The target is the bacterial HTH-type transcriptional repressor CzrA: MTQGPERHAIPSDDALALVADRFRALADPLRLRLLRELMDGERSVQELVSRTGILQPSVSKHLAVLRAEGIVLRRPRGASVFYSIADPSVLELCEIVCRGLERRLSGHLEALSRPATRRSARR

The starting antibody Fv, numbered sequentially along each chain, is: VH: QVQLKESGPGLVQPSQTLSLTCTVSGFSLFWHSVNWVRQATGRGLEWMGGVDASGDTYYNSALKSRLTITRDTSKSQVFLKMHSLQSEDTATYYCARPSVLPGSPLPTMDAWGQGTTVTVSS VL: DIQMTQSPASLSASLGETVTIECRASEDIEDNLAWYQQKPGKSPQLLIYNADNLFTGVPSRFSGSGSGTQYSLKINSLQSEDVASYFCQHSDLETSTFGGGTKLELK

The predicted pose of the binder on its target:
Amino acid sequence: MTQGPERHAIPSDDALALVADRFRALADPLRLRLLRELMDGERSVQELVSRTGILQPSVSKHLAVLRAEGIVLRRPRGASVFYSIADPSVLELCEIVCRGLERRLSGHLEALSRPATRRSARR
Amino acid sequence: QVQLKESGPGLVQPSQTLSLTCTVSGFSLFWHSVNWVRQATGRGLEWMGGVDASGDTYYNSALKSRLTITRDTSKSQVFLKMHSLQSEDTATYYCARPSVLPGSPLPTMDAWGQGTTVTVSS
Amino acid sequence: DIQMTQSPASLSASLGETVTIECRASEDIEDNLAWYQQKPGKSPQLLIYNADNLFTGVPSRFSGSGSGTQYSLKINSLQSEDVASYFCQHSDLETSTFGGGTKLELK
């Protein structure tokens, strides 16, 4: 029996632990690479190994971490196992973080590229 | 706000190379594929190809011999180059973002640019 | 490569009517089919994905159905803003194919 999520409910402290667990699942470069490979649709474990170059035991371990947090779905199909994105909101979070990082890095590049006006202009 | 915008020359001569740019905003090429689709006047949509988040490219087999898609993730730009243009390449060219939506194992194009019209004429 | 055949090529209907557009795949595509609307002078917009899921913001008078090789788009209670061309599409991870399109006009 499932009810829709309470969009406006304020999380309890127990809910903060659940939120933190989801962030921990995303806090790994290899897991982010695997998520990126799933952005266009489901892939088998063997396809993920081939496309990332990550060894199969490591791919399987990282996918299990993502699955435990409901971020990906596992679908057995004959002799193969396929994974897909289960929760698109996680990808929206990754987009927000990446855009924020790009703005931060672009601001640093602009500051570094500005001429030293006091030095150059007074010559 | 997710946006895609195509730019490039409106008029190109036969046998020359077409160069188009798709500039994206509101999403990152680090996470998303971009596809190119064209539409000749009074005709249907033809998928040309795309580049995925990992930088791998895919092409319509009918166009593959003369088509190159590249990108610059830091500039949020995707590029299309197509050689040996002919009059039948006259079309409106779109870039579009495929996304996997809830309940779907395969992508659909949930965002489109406004298109840029290219005429191939002497 | 999978081929998509769309029918009819053009269609005229009156306001308030129900219209149906058909799309046939050359092989079973397992519901991996999308529908797009292209209003005159505009770029395509997603209507339906995965055969029968309405995309965000699409009016409920649009519905998709079908399975295997045969799919349909239905527009209930046609409105003037529905004048457009409609395209079906199948994609896998490496290729994409559009149907030939259906131009819908008001009588």

All structures and binding effects described here are computed rather than measured.

Which way does predicted affinity move with heavy p.Phe27Tyr, p.Ser54Tyr and p.Pro98Ala? Sharply downward. Originally, heavy Ser54 in CDR-H2 hydrogen-bonds to target Glu37, while the other two residues only graze CzrA. The mutant cannot be placed reliably on the target, so contacts cannot explain the loss. The starting design remains the incumbent, the best so far.

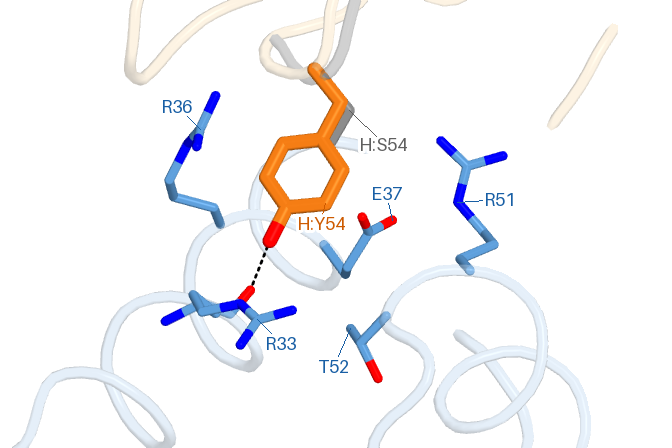
Heavy p.Ser54Tyr, with the old side chain gray, the new one orange, and target residues including Arg36, Glu37 and Arg51 blue. Dashes in these pictures mark polar contacts in a single prediction; the text follows the consensus of the predictions, so the two can differ.

Would heavy p.Phe30Ile, p.Asp52Trp and p.Ser54Arg be a step backward? Yes, modelled binding worsens greatly. Heavy position 30 stops packing against target Arg36, and heavy position 52 loses its salt bridge to target Arg51. Heavy Arg54 pairs with target Glu37 but brings positive charge near that same Arg51, and several neighbours lose contact with target Asp40. Any of these changes could contribute.

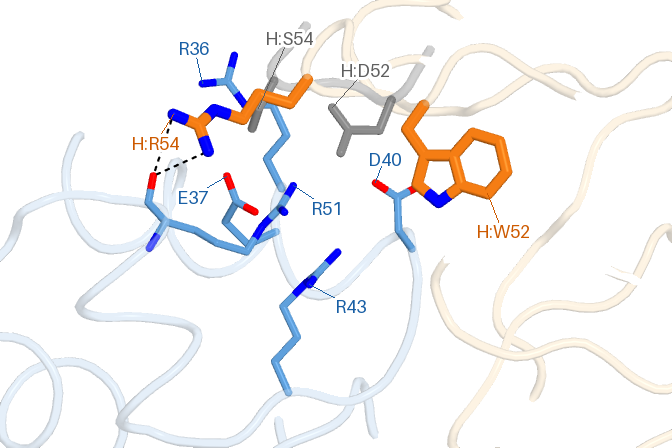
Heavy p.Ser54Arg and p.Asp52Trp with target Glu37, Asp40 and Arg51.

Will CzrA be bound less tightly after heavy p.Gly26Asn, p.Asp52Gln and p.Pro105Phe? No, about equally tightly in the prediction, so the incumbent stays. Heavy Gln52 replaces a salt bridge with hydrogen bonds to target Arg43 and Arg51, and heavy Phe105 keeps the backbone bond to target Glu42 while reaching target Arg75. These contacts may offset losses such as heavy Gly26's bond to target Arg99.

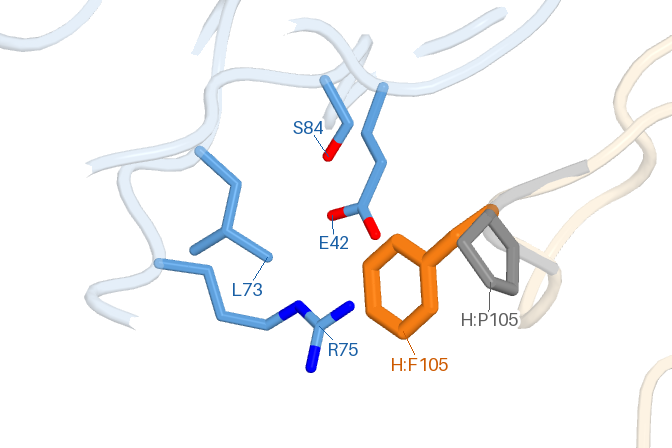
Heavy p.Pro105Phe with target Glu42 and Arg75.

Is computed binding increased, decreased or unchanged by heavy p.Gly26Tyr? Essentially unchanged. This CDR-H1 position gives up its backbone hydrogen bond to target Arg99 for a glancing contact, suggesting that the bond matters little. The edit is not kept.

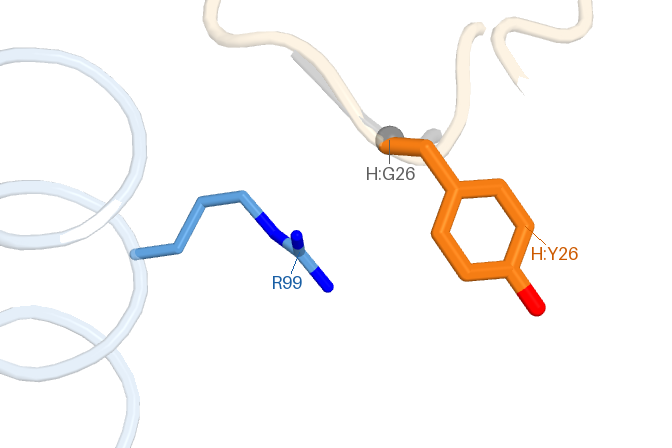
Heavy p.Gly26Tyr with target Arg99.

Relative to the incumbent, is the heavy p.Leu106Tyr mutant a tighter or looser binder? Tighter, by prediction, and it becomes the incumbent. In CDR-H3, the leucine brushes target Asp40, whereas the tyrosine brushes target Glu42. Such faint contacts do not explain the gain.

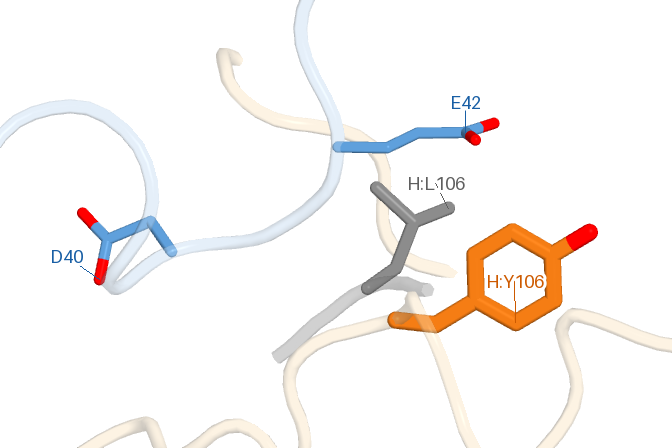
Heavy p.Leu106Tyr with target Asp40 and Glu42.

Where does expected affinity go with heavy p.His32Arg? Upward, and the edit is kept. The CDR-H1 histidine rests against target Met39, while the arginine only skims target Glu95. Meanwhile, heavy Val100 settles against target Met39, Ile85 and Pro88, so the benefit may come indirectly, through better hydrophobic packing by CDR-H3.

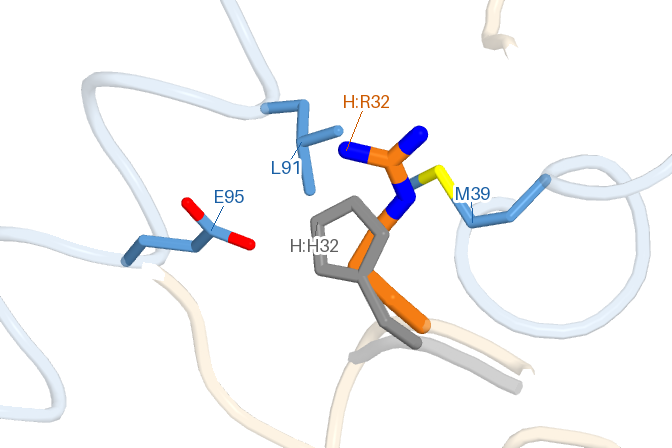
Heavy p.His32Arg with target Met39, Leu91 and Glu95.

Would heavy p.Asp52Asn, p.Asp56Thr and p.Tyr106Arg set the binder back? Yes, predicted binding worsens. Neutralizing both CDR-H2 aspartates removes their salt bridges to target Arg51, and heavy Val100 leaves its new hydrophobic partners for target Asp40. A fresh salt bridge from heavy Arg106 to target Glu42 apparently cannot compensate.

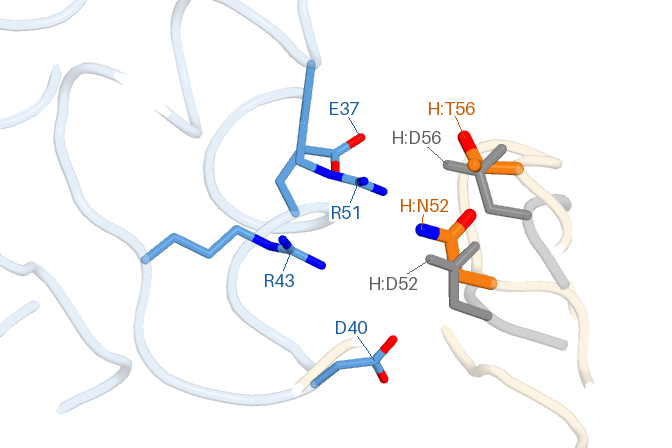
Heavy p.Asp52Asn and p.Asp56Thr with target Asp40, Arg43 and Arg51.

Does heavy p.Phe30Met increase modelled binding, decrease it or leave it unchanged? It decreases it. The aromatic ring lies against target Arg36, but the flexible methionine lies against target Glu102 instead. Heavy Val100 also loses target Met39, Ile85 and Pro88. A flat ring probably suits the arginine's planar end and may steady the surrounding interface.

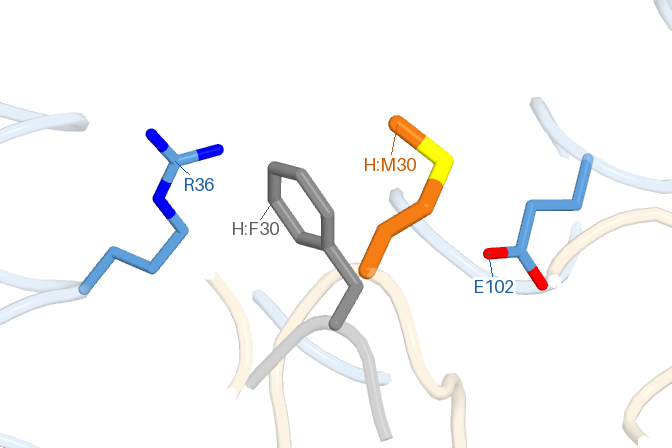
Heavy p.Phe30Met with target Arg36 and Glu102.

Is the mutant with heavy p.Gly26Ser, p.Tyr58Phe and p.Pro102Val tighter or looser than the incumbent? Looser, as computed. Without its hydroxyl, heavy Phe58 cannot hydrogen-bond to target Arg51. The other two positions keep their contacts, although heavy Val100 slips off target Ile85, Pro88 and Leu91. The missing hydroxyl is a plausible cause, but it is not tested alone.

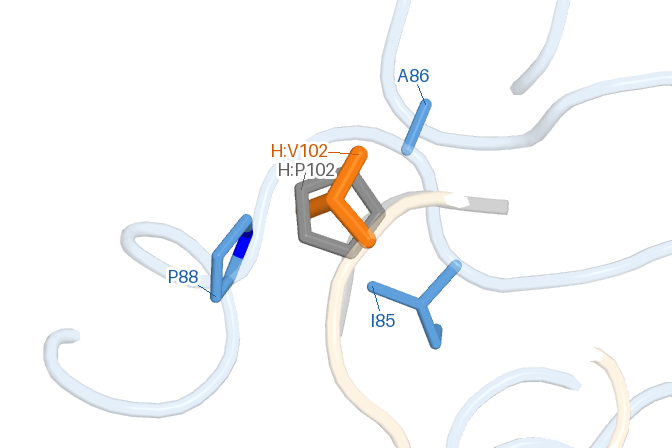
Heavy p.Pro102Val with target Ile85, Ala86 and Pro88.

In which direction do heavy p.Gly26Ala, p.Phe30Met and p.Gly103His move predicted affinity? Far downward. Heavy Ala26 stays peripheral, and heavy Met30, already unfavorable alone, again gives up packing against target Arg36. Heavy His103 meets target Leu73 but loses the glycine's backbone bond to target Ile85. A side chain here may distort CDR-H3 and deepen the loss.

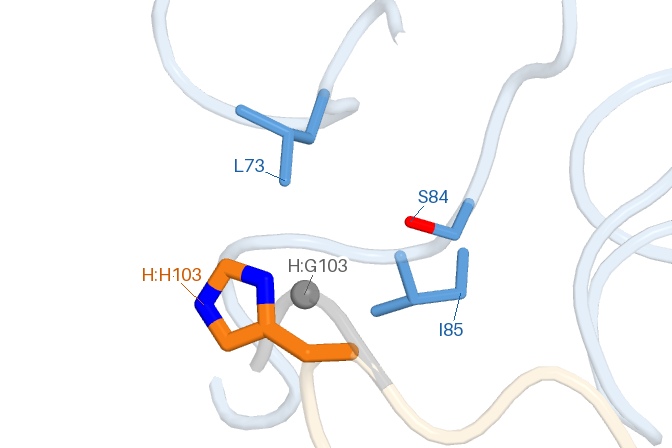
Heavy p.Gly103His with target Leu73, Ser84 and Ile85.

Would heavy p.Pro107Ala be a step backward? No, in the prediction it is more like standing still, and it is not adopted. The alanine still sits against target Asp40 and adds a backbone hydrogen bond to it. That may balance heavy Gly103 losing its bond to target Ile85 and heavy Val100 losing target Pro88 and Leu91.

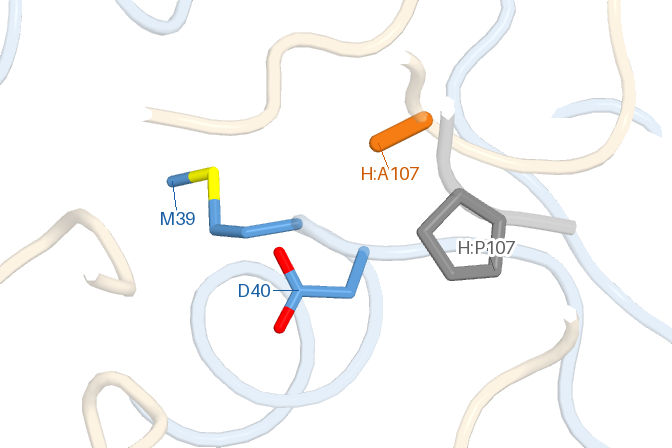
Heavy p.Pro107Ala with target Met39 and Asp40.

Will CzrA be held less tightly after heavy p.Asp56Thr alone? No, modelled binding is about equal, and the incumbent stands. Threonine forfeits a salt bridge to target Arg51, but heavy Asp52 and Tyr58 still engage that arginine and may suffice. The earlier loss involving this edit therefore probably depends on its companion edits.

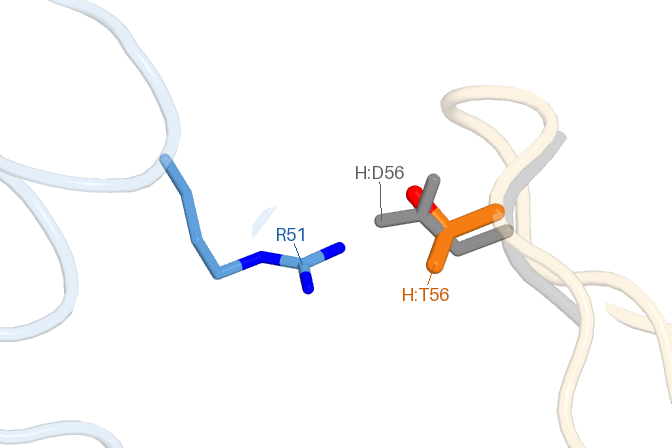
Heavy p.Asp56Thr with target Arg51.

Is expected binding increased, decreased or unchanged with heavy p.Ser54Glu? Decreased. The glutamate gains a salt bridge to target Arg36, but places negative charge beside target Glu37, the serine's former hydrogen-bond partner. CDR-H3 also loses contacts with target Ile85 and Pro88. Repulsion, added bulk or both may be responsible.

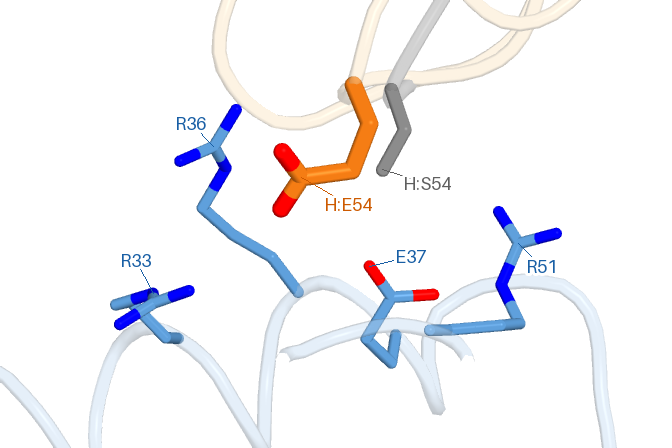
Heavy p.Ser54Glu with target Arg36 and Glu37.

Against the incumbent, do heavy p.Ser28Phe, heavy p.Pro105Arg and light p.Glu30Asp make a tighter or looser binder? A tighter one, by prediction, and all three are carried forward. Where serine made only fleeting contact, heavy Phe28 lies along a target helix at Glu95, Cys98 and Arg99. Heavy Arg105 preserves the backbone bond to target Glu42 despite nearing the like-charged target Arg75, and light Asp30 retains the salt bridge to target Arg77. The added aromatic packing is a plausible explanation, though no mutant isolates it.

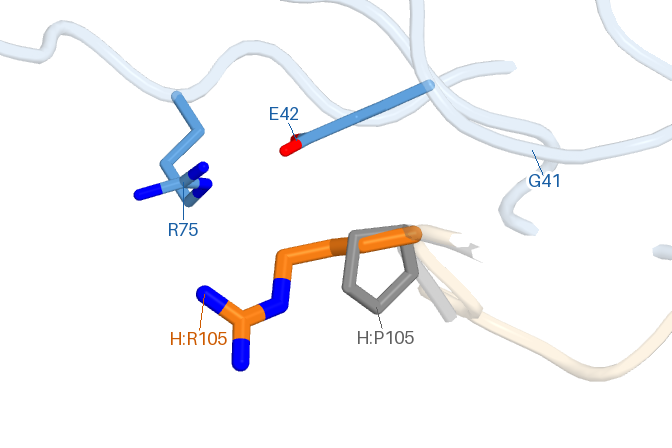
Heavy p.Pro105Arg with target Gly41, Glu42 and Arg75.

Which way does computed affinity move with heavy p.Ser54Ala? Hardly at all, so serine stays. Alanine loses the hydrogen bond to target Glu37 at no evident cost. Since the mutants carrying tyrosine, arginine or glutamate here all fare worse, small size may matter more than that bond, although the first two include other edits.

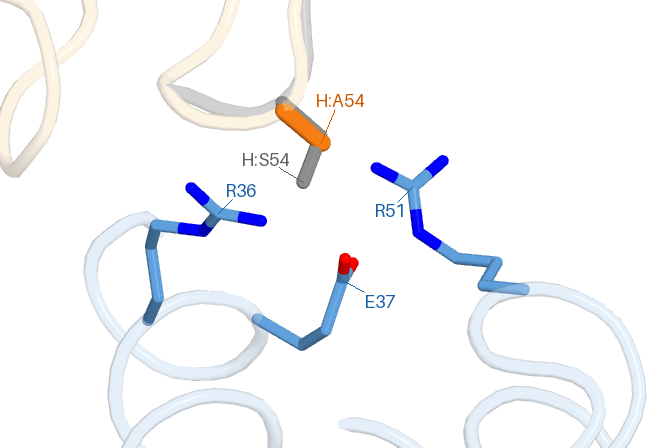
Heavy p.Ser54Ala with target Arg36, Glu37 and Arg51.

Would heavy p.Pro102Ala lose ground? No, predicted binding holds roughly level, and the incumbent is retained. Alanine nestles against target Pro88 as proline and valine do, suggesting that this CDR-H3 contact does not need the proline ring.

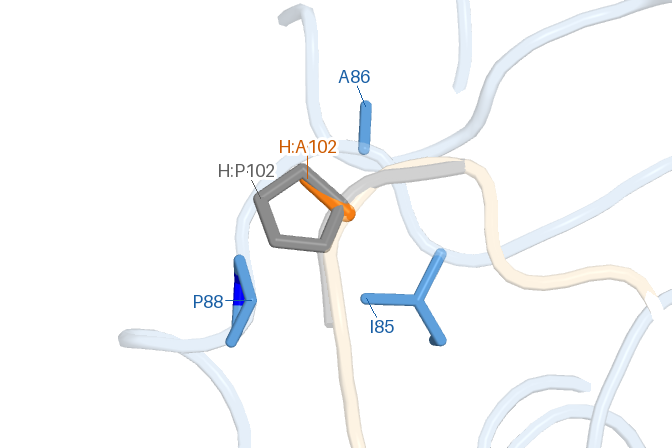
Heavy p.Pro102Ala with target Ile85, Ala86 and Pro88.

The best design carries heavy p.Ser28Phe, p.His32Arg, p.Pro105Arg and p.Leu106Tyr, plus light p.Glu30Asp. Its interface is confidently modelled, and it is predicted to bind far better than the start: VH: QVQLKESGPGLVQPSQTLSLTCTVSGFFLFWRSVNWVRQATGRGLEWMGGVDASGDTYYNSALKSRLTITRDTSKSQVFLKMHSLQSEDTATYYCARPSVLPGSRYPTMDAWGQGTTVTVSS VL: DIQMTQSPASLSASLGETVTIECRASEDIDDNLAWYQQKPGKSPQLLIYNADNLFTGVPSRFSGSGSGTQYSLKINSLQSEDVASYFCQHSDLETSTFGGGTKLELK

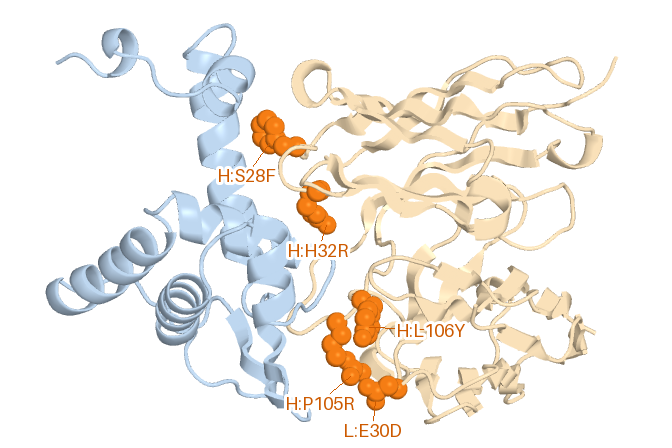
The final complex, with the target pale blue, the binder pale orange and the side chains that differ from the start as orange spheres.

Against CzrA, the predictions favor aromatic CDR-H1 side chains on the target's helices: heavy Phe28 over target Glu95, Cys98 and Arg99, heavy Phe30 against target Arg36, and the unedited heavy Trp31 across a broad patch including target Leu32, Met39 and Cys94. They also favor heavy Tyr106 and heavy Arg32, which ends up against target Leu91, with hydrophobic heavy Val100 covering target Met39, Ile85, Pro88 and Leu91.

Around this core, the favored designs offer acidic or hydrogen-bonding partners to target arginines: heavy Asp52, Tyr58 and the replaceable Asp56 for Arg51, and light Asp30 for Arg77. Heavy positions 103 and 105 bond through their backbones to target Ile85 and Glu42, with position 105 accepting varied side chains. The predictions argue against a large or charged residue at heavy 54 and against losing the ring at heavy 30. On the weaker evidence of combined edits, they also discourage adding bulk at heavy Gly103 and stripping target Arg51 of its polar partners.